Side-chain swaps in a nanobody against an FMN-dependent NADH:quinone oxidoreductase

The target, an FMN-dependent NADH:quinone oxidoreductase from Pseudomonadota: MSAPNILRINSSARKDGSLSRELSSLLADALAGETGNVVVRDLADRPVPQVDADWVGANFTDPSERSDAQRETLKGSDALISELHAADHIVIGVAMYNFSIPSSLKAWIDQVARARETFRYSEAGPEGLLKGKTAWLVMASGGARLDSEADFATPYLRFILGFLGITDVRVIDGMGWPFLEDDQKHAVRELARTATAETLMAAE

The starting binder, a nanobody of 114 residues: QVQLVESGGGLVQAGGSLRLSCAASGSSIILLDIGWYRQAPGKQRELVAAIIISGVIGYADSVKGRFTLSRDNAKNTVYLQMNSLKPEDTAVYYCNVGRSPDYWGQGTQVTVSS

Structure prediction before any mutation:
């Protein structure tokens, strides 16, 4: 069996005491097992720039026509996309900020959502290119519950990942964490610690 | 299937203005990255301006400050407002979805006389 490649994305600004980082680490290690490889992309340590006009101009210039400056502008985005293409599992730690995803994670999404790289336009409309991959959303909040009316993070992430071709999206539910009982918290940690490709069905 | 129709080209004197339209069908423009390109005789096609689905717009250096790209969602149309036109802006203008080689419009001629 080939060794799995795991991409672990940390988006929490908080490094110490971060639930999303703790659960994401447990999950990535469980998915990798003894033989797998974990690549860590920490968006707090290495912030991803916001998309701006220069970036859009560079991205829409044909690769054979790009200047050296335009290639340099896209270099960070190219690296992020390479990490995605190489991964079998993408573990995304999501600490909820203001009912939605952290701004650092949105910047990452904007840098990787690129026509002819992670999606394309076909006869039927847009088609995602990140096929055969599993995404794991490690959701954490201080109050909002998963898929409640106050959760604008989880539905967005399911949508944008599906747009990019990742239709197998699974959730580790750390939402409303302070209001969970100790046995509920334990169960969430055990789920992350023991996860395999077959352990969780796609959340519906 | 996504289809694009360019319009609004014509003959204009230097310093004048034109507004080009890229009308889309088969998909809402809010789901499309759209780019305007131009090709002068004997030259390669070059980017003029692009808008991504988030609404961020990029411009080629040669048109910055003179051209403005916008969307009208109700008309499913992207506009290129071209002001302070120069003879070097003379070209066939094309719109395109997501840099797709298969989804070019037919183009619209812009001719700027001195």
């Amino acid at each position: 069996m080939s060794a799995p490649n795991i991409l672990r994305i940390n988006s929490s600004a908080r490094k110490d005491g971060s639930l999303s980082r703790e659960l994401s680490s447990l999950l990535a290690d469980a998915l990798a097992g003894e033989t797998g490889n974990v690549v860590v992309r920490d968006l707090a340590d290495r912030p991803v720039p916001q998309v701006d006009a220069d970036w859009v101009g560079a991205n829409f210039t044909d690769p054979s026509e790009r200047s050296d400056a335009q290639r340099e502008t896209l270099k960070g985005s190219d690296a992020l996309i390479s990490e995605l293409h190489a991964a079998d599992h993408i573990v995304i730690g999501v600490a909820m900020y203001n009912f939605s995803i952290p701004s650092s994670l949105k910047a990452w999404i904007d840098q990787v959502a690129r026509a002819r790289e992670t999606f394309r336009y076909s006869e039927a409309g847009p088609e995602g290119l990140l096929k055969g991959k599993t995404a794991w959303l490690v959701m954490a909040s201080g109050g909002a519950r998963l898929d409640s009316e106050a959760d604008f993070a989880t539905p967005y992430l399911r949508f944008i990942l599906g747009f990019l071709g990742i239709t197998d999206v699974r959730v580790i539910d750390g939402m409303g964490w302070p209001f969970l009982e100790d046995d509920q918290k334990h169960a969430v940690r055990e789920l992350a610690r023991t996860a395999t490709a077959e352990t969780l069905m796609a959340a519906e | 299937q996504v289809q694009l129709v360019e319009s609004g080209g014509g003959l204009v004197q230097a310093g004048g203005s034109l507004r080009l339209s890229c009308a889309a069908s088969g998909s809402s423009i809010i789901l499309l990255d759209i780019g305007w390109y131009r090709q002068a005789p004997g030259k390669q096609r070059e980017l003029v301006a692009a808008i991504i689905i988030s609404g961020v717009i990029g411009y080629a250096d040669s048109v910055k400050g003179r051209f403005t790209l916008s969307r009208d969602n109700a008309k499913n149309t992207v506009y290129l407002q071209m002001n302070s036109l120069k003879p070097e802006d003379t070209a066939v203008y094309y719109c395109n979805v997501g840099r797709s080689p298969d989804y070019w419009g037919q183009g619209t001629q812009v001719t700027v006389s001195s």

Residues are numbered sequentially along each chain, not by an antibody scheme. All structures and effects on binding described here are computed rather than measured, and may be mistaken.

The site includes a target helix bearing D54, V56, G57 and F60, and a stretch running from loop residues A115 and R116 through the strand residue Y121 to E123. The binder's CDR2 and nearby framework lie against the helix, its CDR1 meets Y121 and F60, and its CDR3 reaches F60, R116 and the segment from Y121 to E123. Each variant is compared with the template, meaning the best design so far, which at first is the starting binder.

Variant 1. The swap is I52→L in the binder's CDR2, where isoleucine packs against target V56 and F60. Predicted affinity falls, and the template is unchanged. The variant cannot be placed on the target with confidence, so its contacts are unknown. Leucine has the same size as isoleucine but branches one carbon farther from the backbone, which suggests that shape matters here.

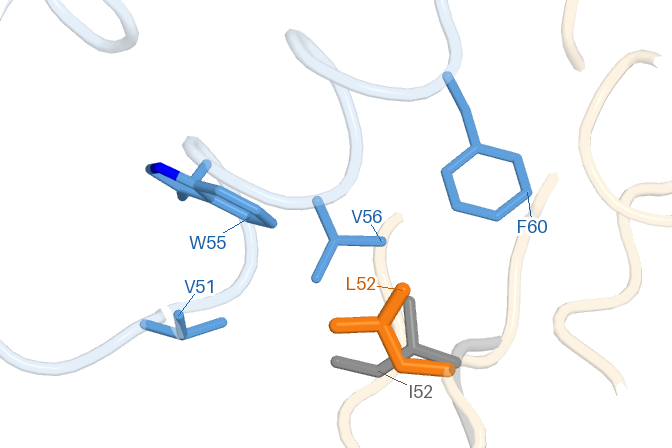
I52→L beside target V51, W55, V56 and F60, with the old side chain in gray, the new one in orange and target residues in blue. Here and below, any dashes link polar atoms that lie close in one sampled model; some don't hold up in repeat predictions, and the text doesn't count them.

Variant 2. I34→V shortens a CDR1 residue that only grazes target F60. Predicted affinity is essentially unchanged, and the swap is not kept. Valine is just as marginal a contact. Elsewhere, binder Q1 and V2 gain backbone hydrogen bonds with target E123, while binder Y103 loses its packing and hydrogen bond with target S122. These shifts may cancel, and the missing methyl group seems to matter little.

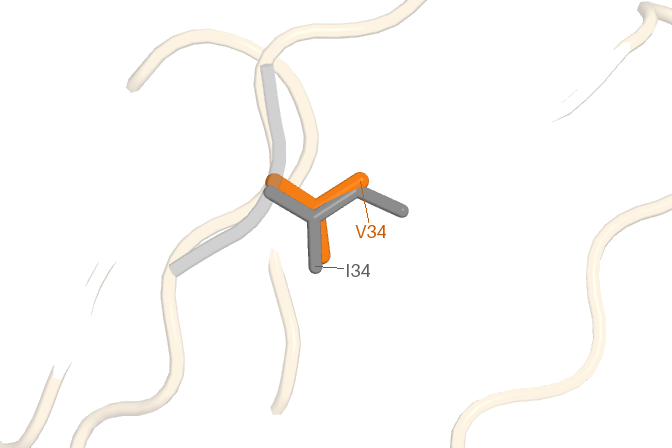
I34→V, with no target residue close enough to be drawn.

Variant 3. I53→E puts an acid in CDR2 in place of an isoleucine that brushes target Y121. The swap is computed to be strongly unfavorable and is dropped. No reliable pose emerges. The neighboring target surface is largely nonpolar, so a likely cost is stripping water from a carboxylate that has no charged partner.

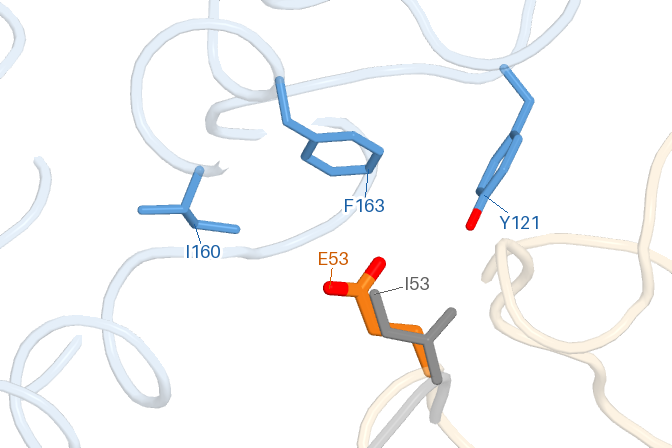
I53→E laid onto the template's pose, near target Y121, I160 and F163.

Variant 4. In CDR1, L32→F replaces a leucine that rests on target Y121. The modelled interaction gets weaker, so leucine stays. The variant's position on the target is uncertain. Two aromatic rings can pack well together, but only with suitable room and orientation, and phenylalanine may be too bulky for this spot.

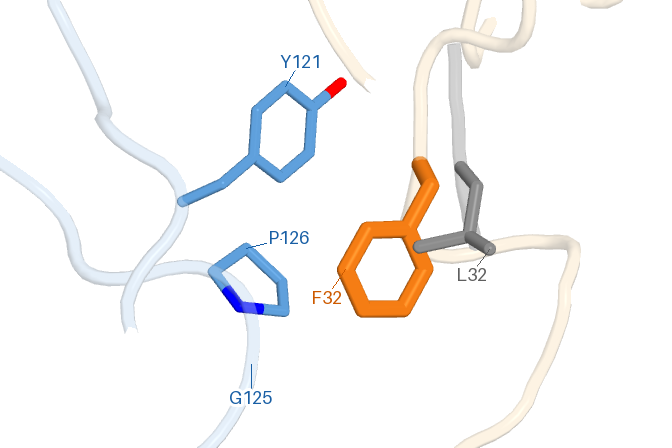
L32→F with target Y121, G125 and P126.

Variant 5. R99→M alters a CDR3 residue with several roles. The arginine packs on target F60 and R116, donates a hydrogen bond to the backbone of target A115, and bonds to R116 through its own backbone. It also lies near the like charges of target R66 and R116. Predicted affinity holds about level, and the template retains arginine. Methionine packs on target F60, T61 and D62 but makes neither hydrogen bond. In this setting, relief from charge repulsion and the new packing may roughly offset the lost contacts.

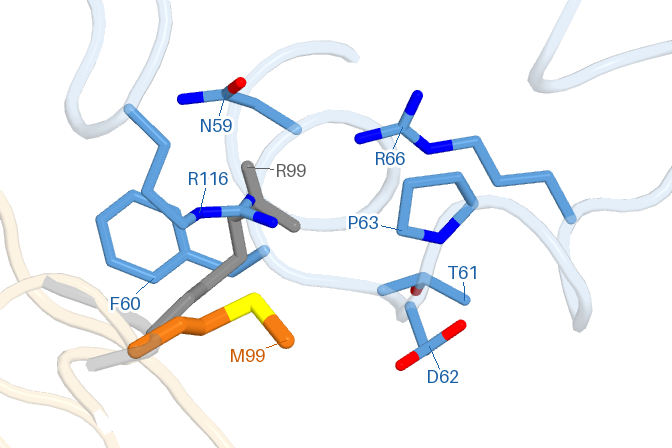
R99→M among target N59, F60, T61, D62, P63, R66 and R116.

Variant 6. I53→F exchanges the CDR2 isoleucine at the edge of target Y121 for an aromatic residue. Predicted affinity is higher, and this variant becomes the template. The new ring packs against target F119 and F163. It probably spans a gap that isoleucine leaves open and covers nonpolar surface, a reading that also fits the poor prediction for glutamate here.

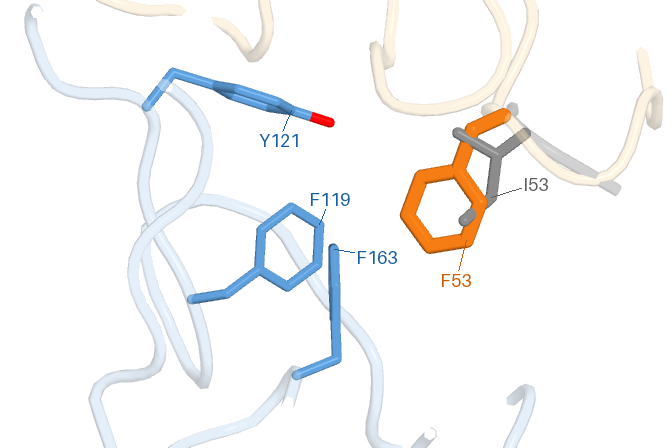
I53→F with target F119, Y121 and F163.

Variant 7. D33→V is made in CDR1 of the template that now carries F53. The aspartate lies against target F60, and its backbone hydrogen-bonds to target Y121. Predicted affinity rises sharply, and the template takes up V33 alongside F53. Valine preserves both contacts and adds packing on target F119. Binder P101 also comes to rest on target R116, while binder V56 loses touch with target V51. The likely source of the gain is that a small hydrocarbon group now sits between two phenylalanines, where a charge would be costly to bury.

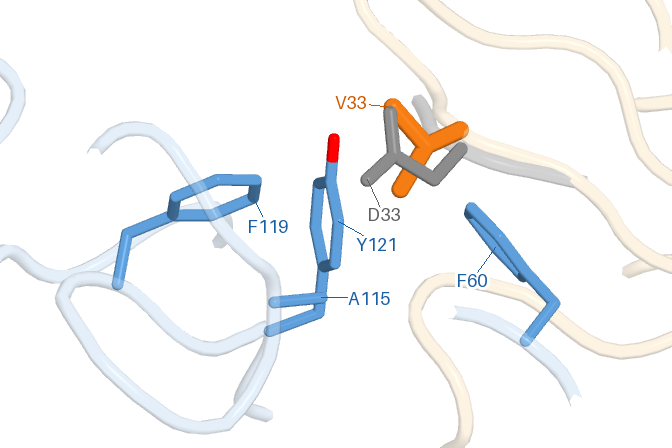
D33→V with target F60, A115, F119 and Y121.

Variant 8. R99→M is made on the V33/F53 template, where the arginine still packs on target F60 and R116 and hydrogen-bonds with A115 and R116. This time predicted affinity is lower, and the swap is set aside. Methionine keeps the packing but loses both bonds, and binder P101 leaves target R116. New contacts from binder S100 and Y103 to target Y121 and S122 apparently do not compensate. The arginine's bonds may count for more in this template, so a swap that is neutral in one background need not be neutral in another.

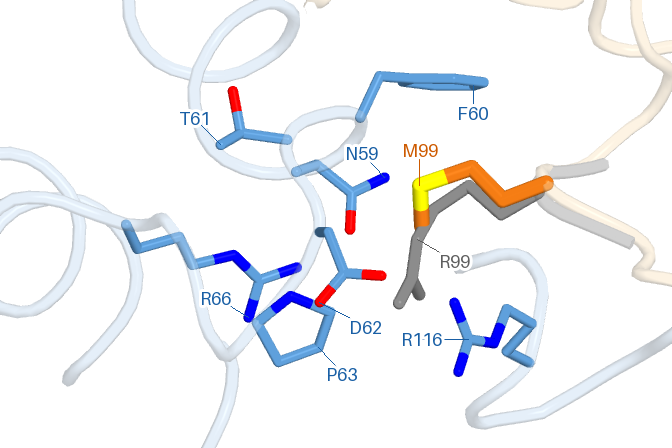
R99→M with target N59, F60, T61, D62, P63, R66 and R116.

Variant 9. V33→K replaces the CDR1 valine that packs on target F60 and F119 and bonds through its backbone to Y121. The modelled interaction gets much weaker, and valine is retained. Lysine keeps those contacts and adds a hydrogen bond to the backbone of target A113. Binder R99 gains one to the backbone of target N59, although binder P101 loses target R116. Extra hydrogen bonds probably cannot pay for burying a charge among aromatic rings, since both aspartate and lysine trail valine by a wide margin.

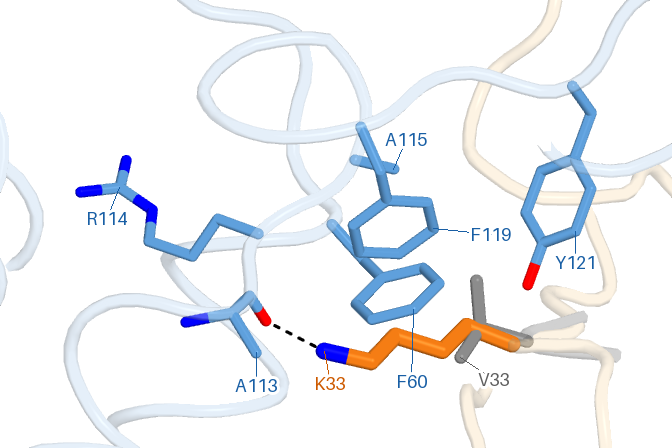
V33→K with target F60, A113, R114, A115, F119 and Y121.

Variant 10. L32→R puts a long, basic side chain where the binder's leucine packs on target Y121. By the computed score the variant is far inferior, and it is discarded. The model settles on no dependable pose. Taken with the phenylalanine result, this suggests that the position suits a compact nonpolar residue, with added bulk costly and added charge perhaps more so.

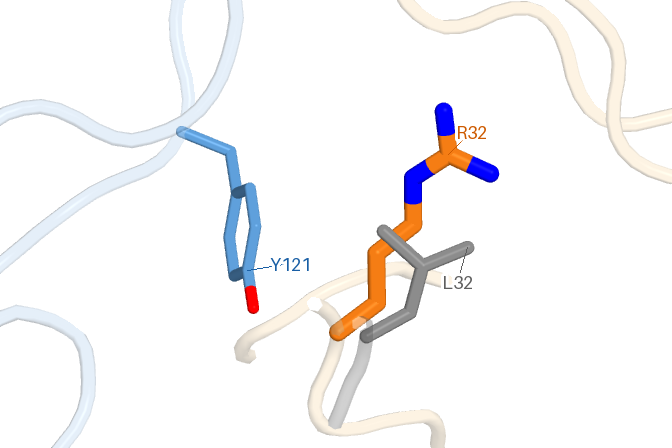
L32→R next to target Y121.

Variant 11. I57→H changes a CDR2 residue that makes only glancing contact with target A53 and V56. Predicted affinity drops, leaving the template as it is. Histidine touches the same residues just as lightly, so the contacts do not explain the loss.

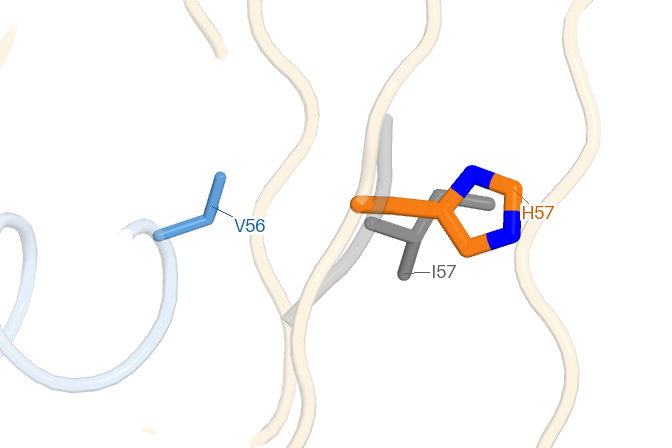
I57→H near target V56.

Variant 12. I52→L is now made on the V33/F53 template, whose isoleucine still packs on target V56 and F60. The swap is computed to be strongly unfavorable and is not carried forward. Leucine is modelled against the same two residues, so no missing contact accounts for the result. Isoleucine's branch close to the backbone may fit the helix more snugly or better support the binder's own conformation.

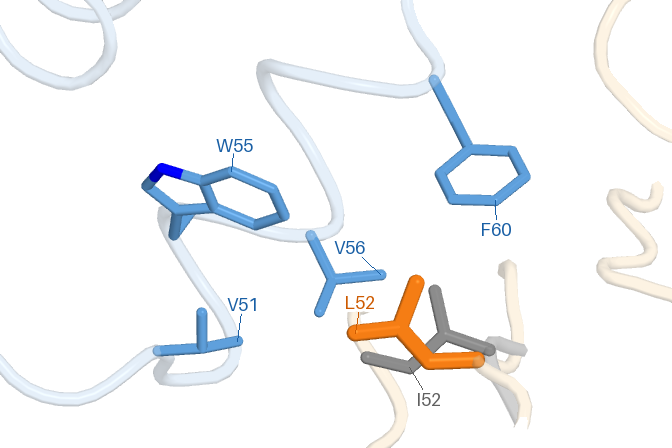
I52→L with target V51, W55, V56 and F60.

Variant 13. V56→E acts on the binder's CDR2 valine, which packs against target D52 and the target's own V56. Predicted affinity is lower, and valine remains. Glutamate keeps both contacts and adds a hydrogen bond to the backbone of target A53. However, it brings a negative charge near target D52 and onto a partly nonpolar surface, which plausibly costs more than the bond returns.

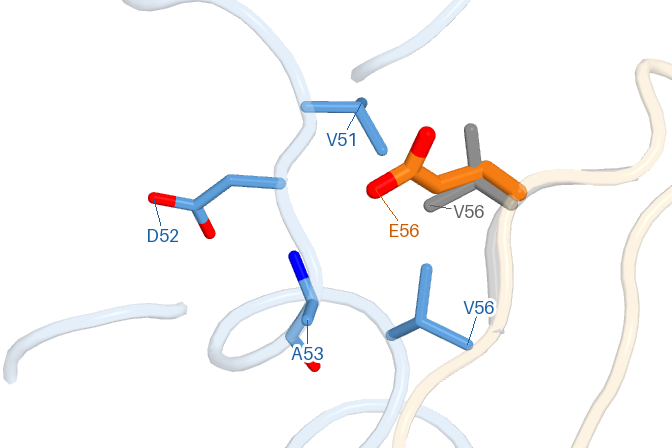
Binder V56→E with target V51, D52, A53 and V56.

Variant 14. R99→W places a large ring system in CDR3, where arginine packs on target F60 and R116 and hydrogen-bonds with A115 and R116. Predicted affinity falls steeply, so the template stands. Tryptophan packs on target D62, P63 and R116, and binder S100 gains a hydrogen bond to the backbone of target Y121. The F60 contact and both of the arginine's bonds are gone. The rigid ring seems unable to follow the path of a slender, flexible side chain.

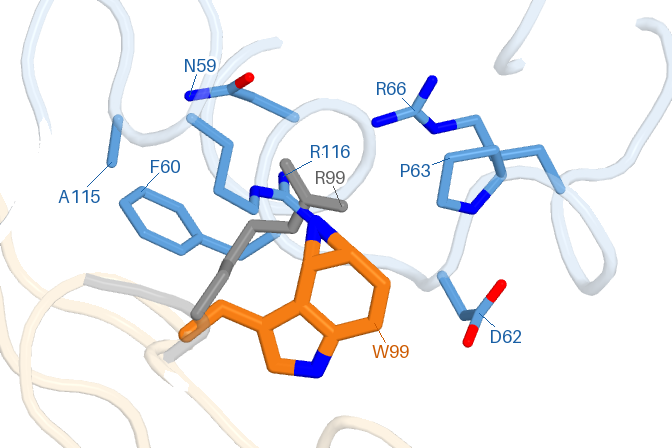
R99→W with target N59, F60, D62, P63, R66, A115 and R116.

Variant 15. R99→S trims the same arginine, which reaches target F60, A115 and R116, to a short polar side chain. The modelled interaction is much weaker, and arginine is kept. Only the bond from the binder's backbone to target R116 survives. Serine and tryptophan both give up F60 and fare worse than methionine, which holds it. Reaching that ring therefore appears to matter more than removing the like charge.

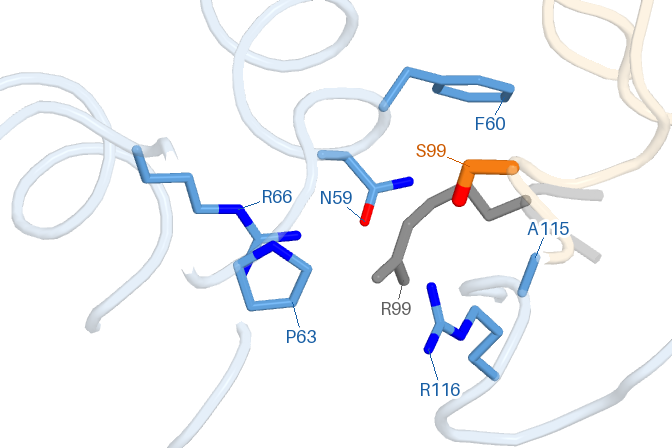
R99→S with target N59, F60, P63, R66, A115 and R116.

Variant 16. I52→R introduces a positive charge at the CDR2 position that packs on target V56 and F60. Predicted affinity is far lower, and the swap is dropped. The complex cannot be modelled with confidence. A long, charged side chain is probably a poor match for this close nonpolar contact.

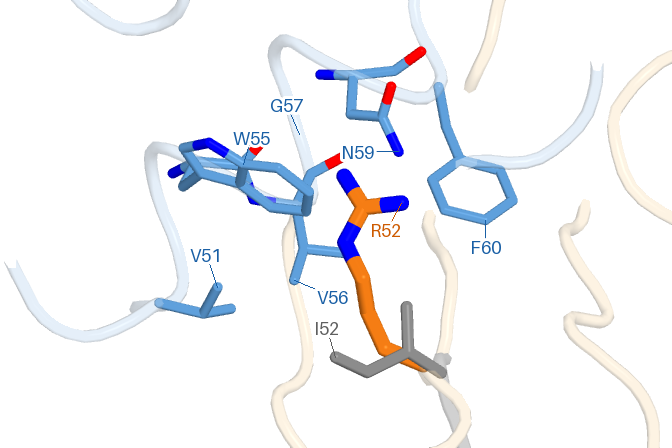
I52→R laid onto the template's pose, near target V51, W55, V56, G57, N59 and F60.

Variant 17. G58→D adds a side chain to a CDR2 glycine that skims target A53, V56 and G57. The variant is far inferior by the computed score, and glycine stays. No trustworthy pose is found. Aspartate may crowd the helix, repel nearby target D54 or disturb the binder's backbone, and this variant cannot separate those explanations.

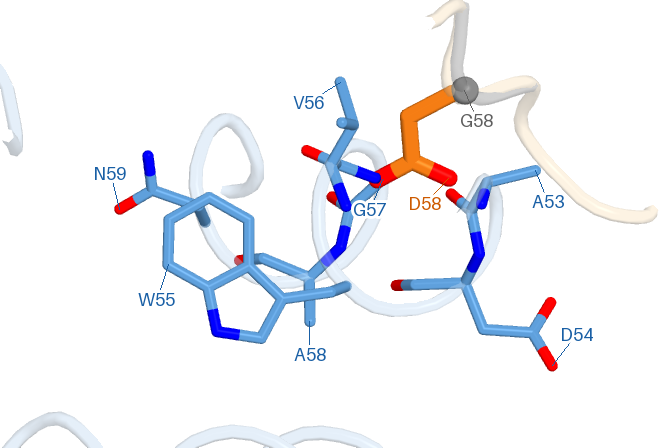
G58→D laid onto the template's pose, beside the target segment from A53 to N59.

Variant 18. I52→Y sets an aromatic residue in place of the binder isoleucine on target V56 and F60. Predicted affinity declines, and the template is unchanged. Tyrosine packs instead on target V51, W55 and D110 and hydrogen-bonds to the backbones of D110 and A113. These contacts may explain why it loses less than leucine or arginine on this template, but they apparently do not replace isoleucine's fit against the helix.

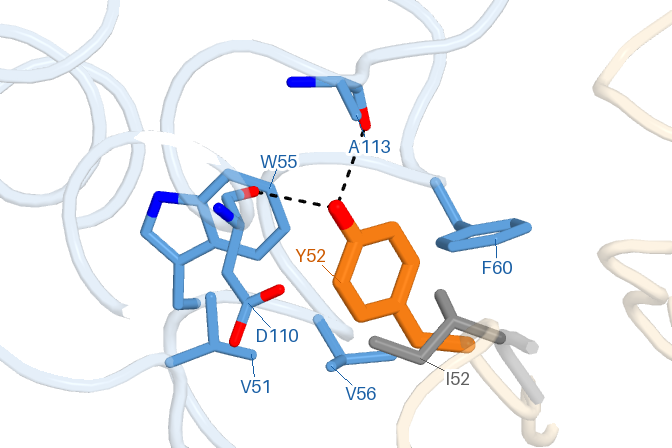
I52→Y with target V51, W55, V56, F60, D110 and A113.

The best design overall is variant 7, which carries D33→V/I53→F. Its predicted affinity is much higher than that of the starting binder, and its modelled interface is moderately confident.

Its sequence is: QVQLVESGGGLVQAGGSLRLSCAASGSSIILLVIGWYRQAPGKQRELVAAIIFSGVIGYADSVKGRFTLSRDNAKNTVYLQMNSLKPEDTAVYYCNVGRSPDYWGQGTQVTVSS

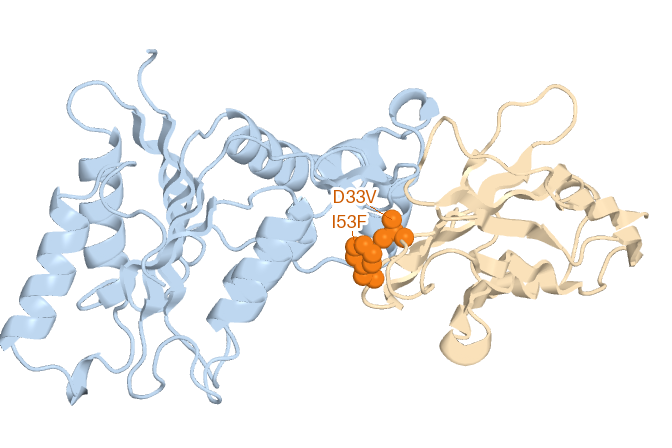
The final complex, with the target in pale blue, the binder in pale orange and the side chains that differ from the start as orange spheres.

The predictions favor a binder that covers the target's aromatic residues F60, F119, Y121 and F163 with well-fitted nonpolar side chains. In the binder, that means a small, uncharged valine at 33 between target F60 and F119, and a phenylalanine at 53 reaching target F119 and F163. It also means leucine at 32 on target Y121, and isoleucine at 52 on target V56 and F60. Binder position 99 is best served by a long, flexible side chain that reaches target F60, preferably arginine with its hydrogen bond to the backbone of A115.

Around this core, the favored design keeps the CDR1 backbone bonds to target Y121, the bond from binder Y37 to the backbone of target F60, and the salt bridge from binder K64 to target D54, although no variant tests these directly. The predictions argue against the charged residues tried at binder positions 32, 33, 52, 53, 56 and 58, against extra bulk at 32, against reshaping 52 and against histidine at 57. At this site, an added hydrogen bond is not predicted to make up for a misplaced charge or for lost nonpolar packing.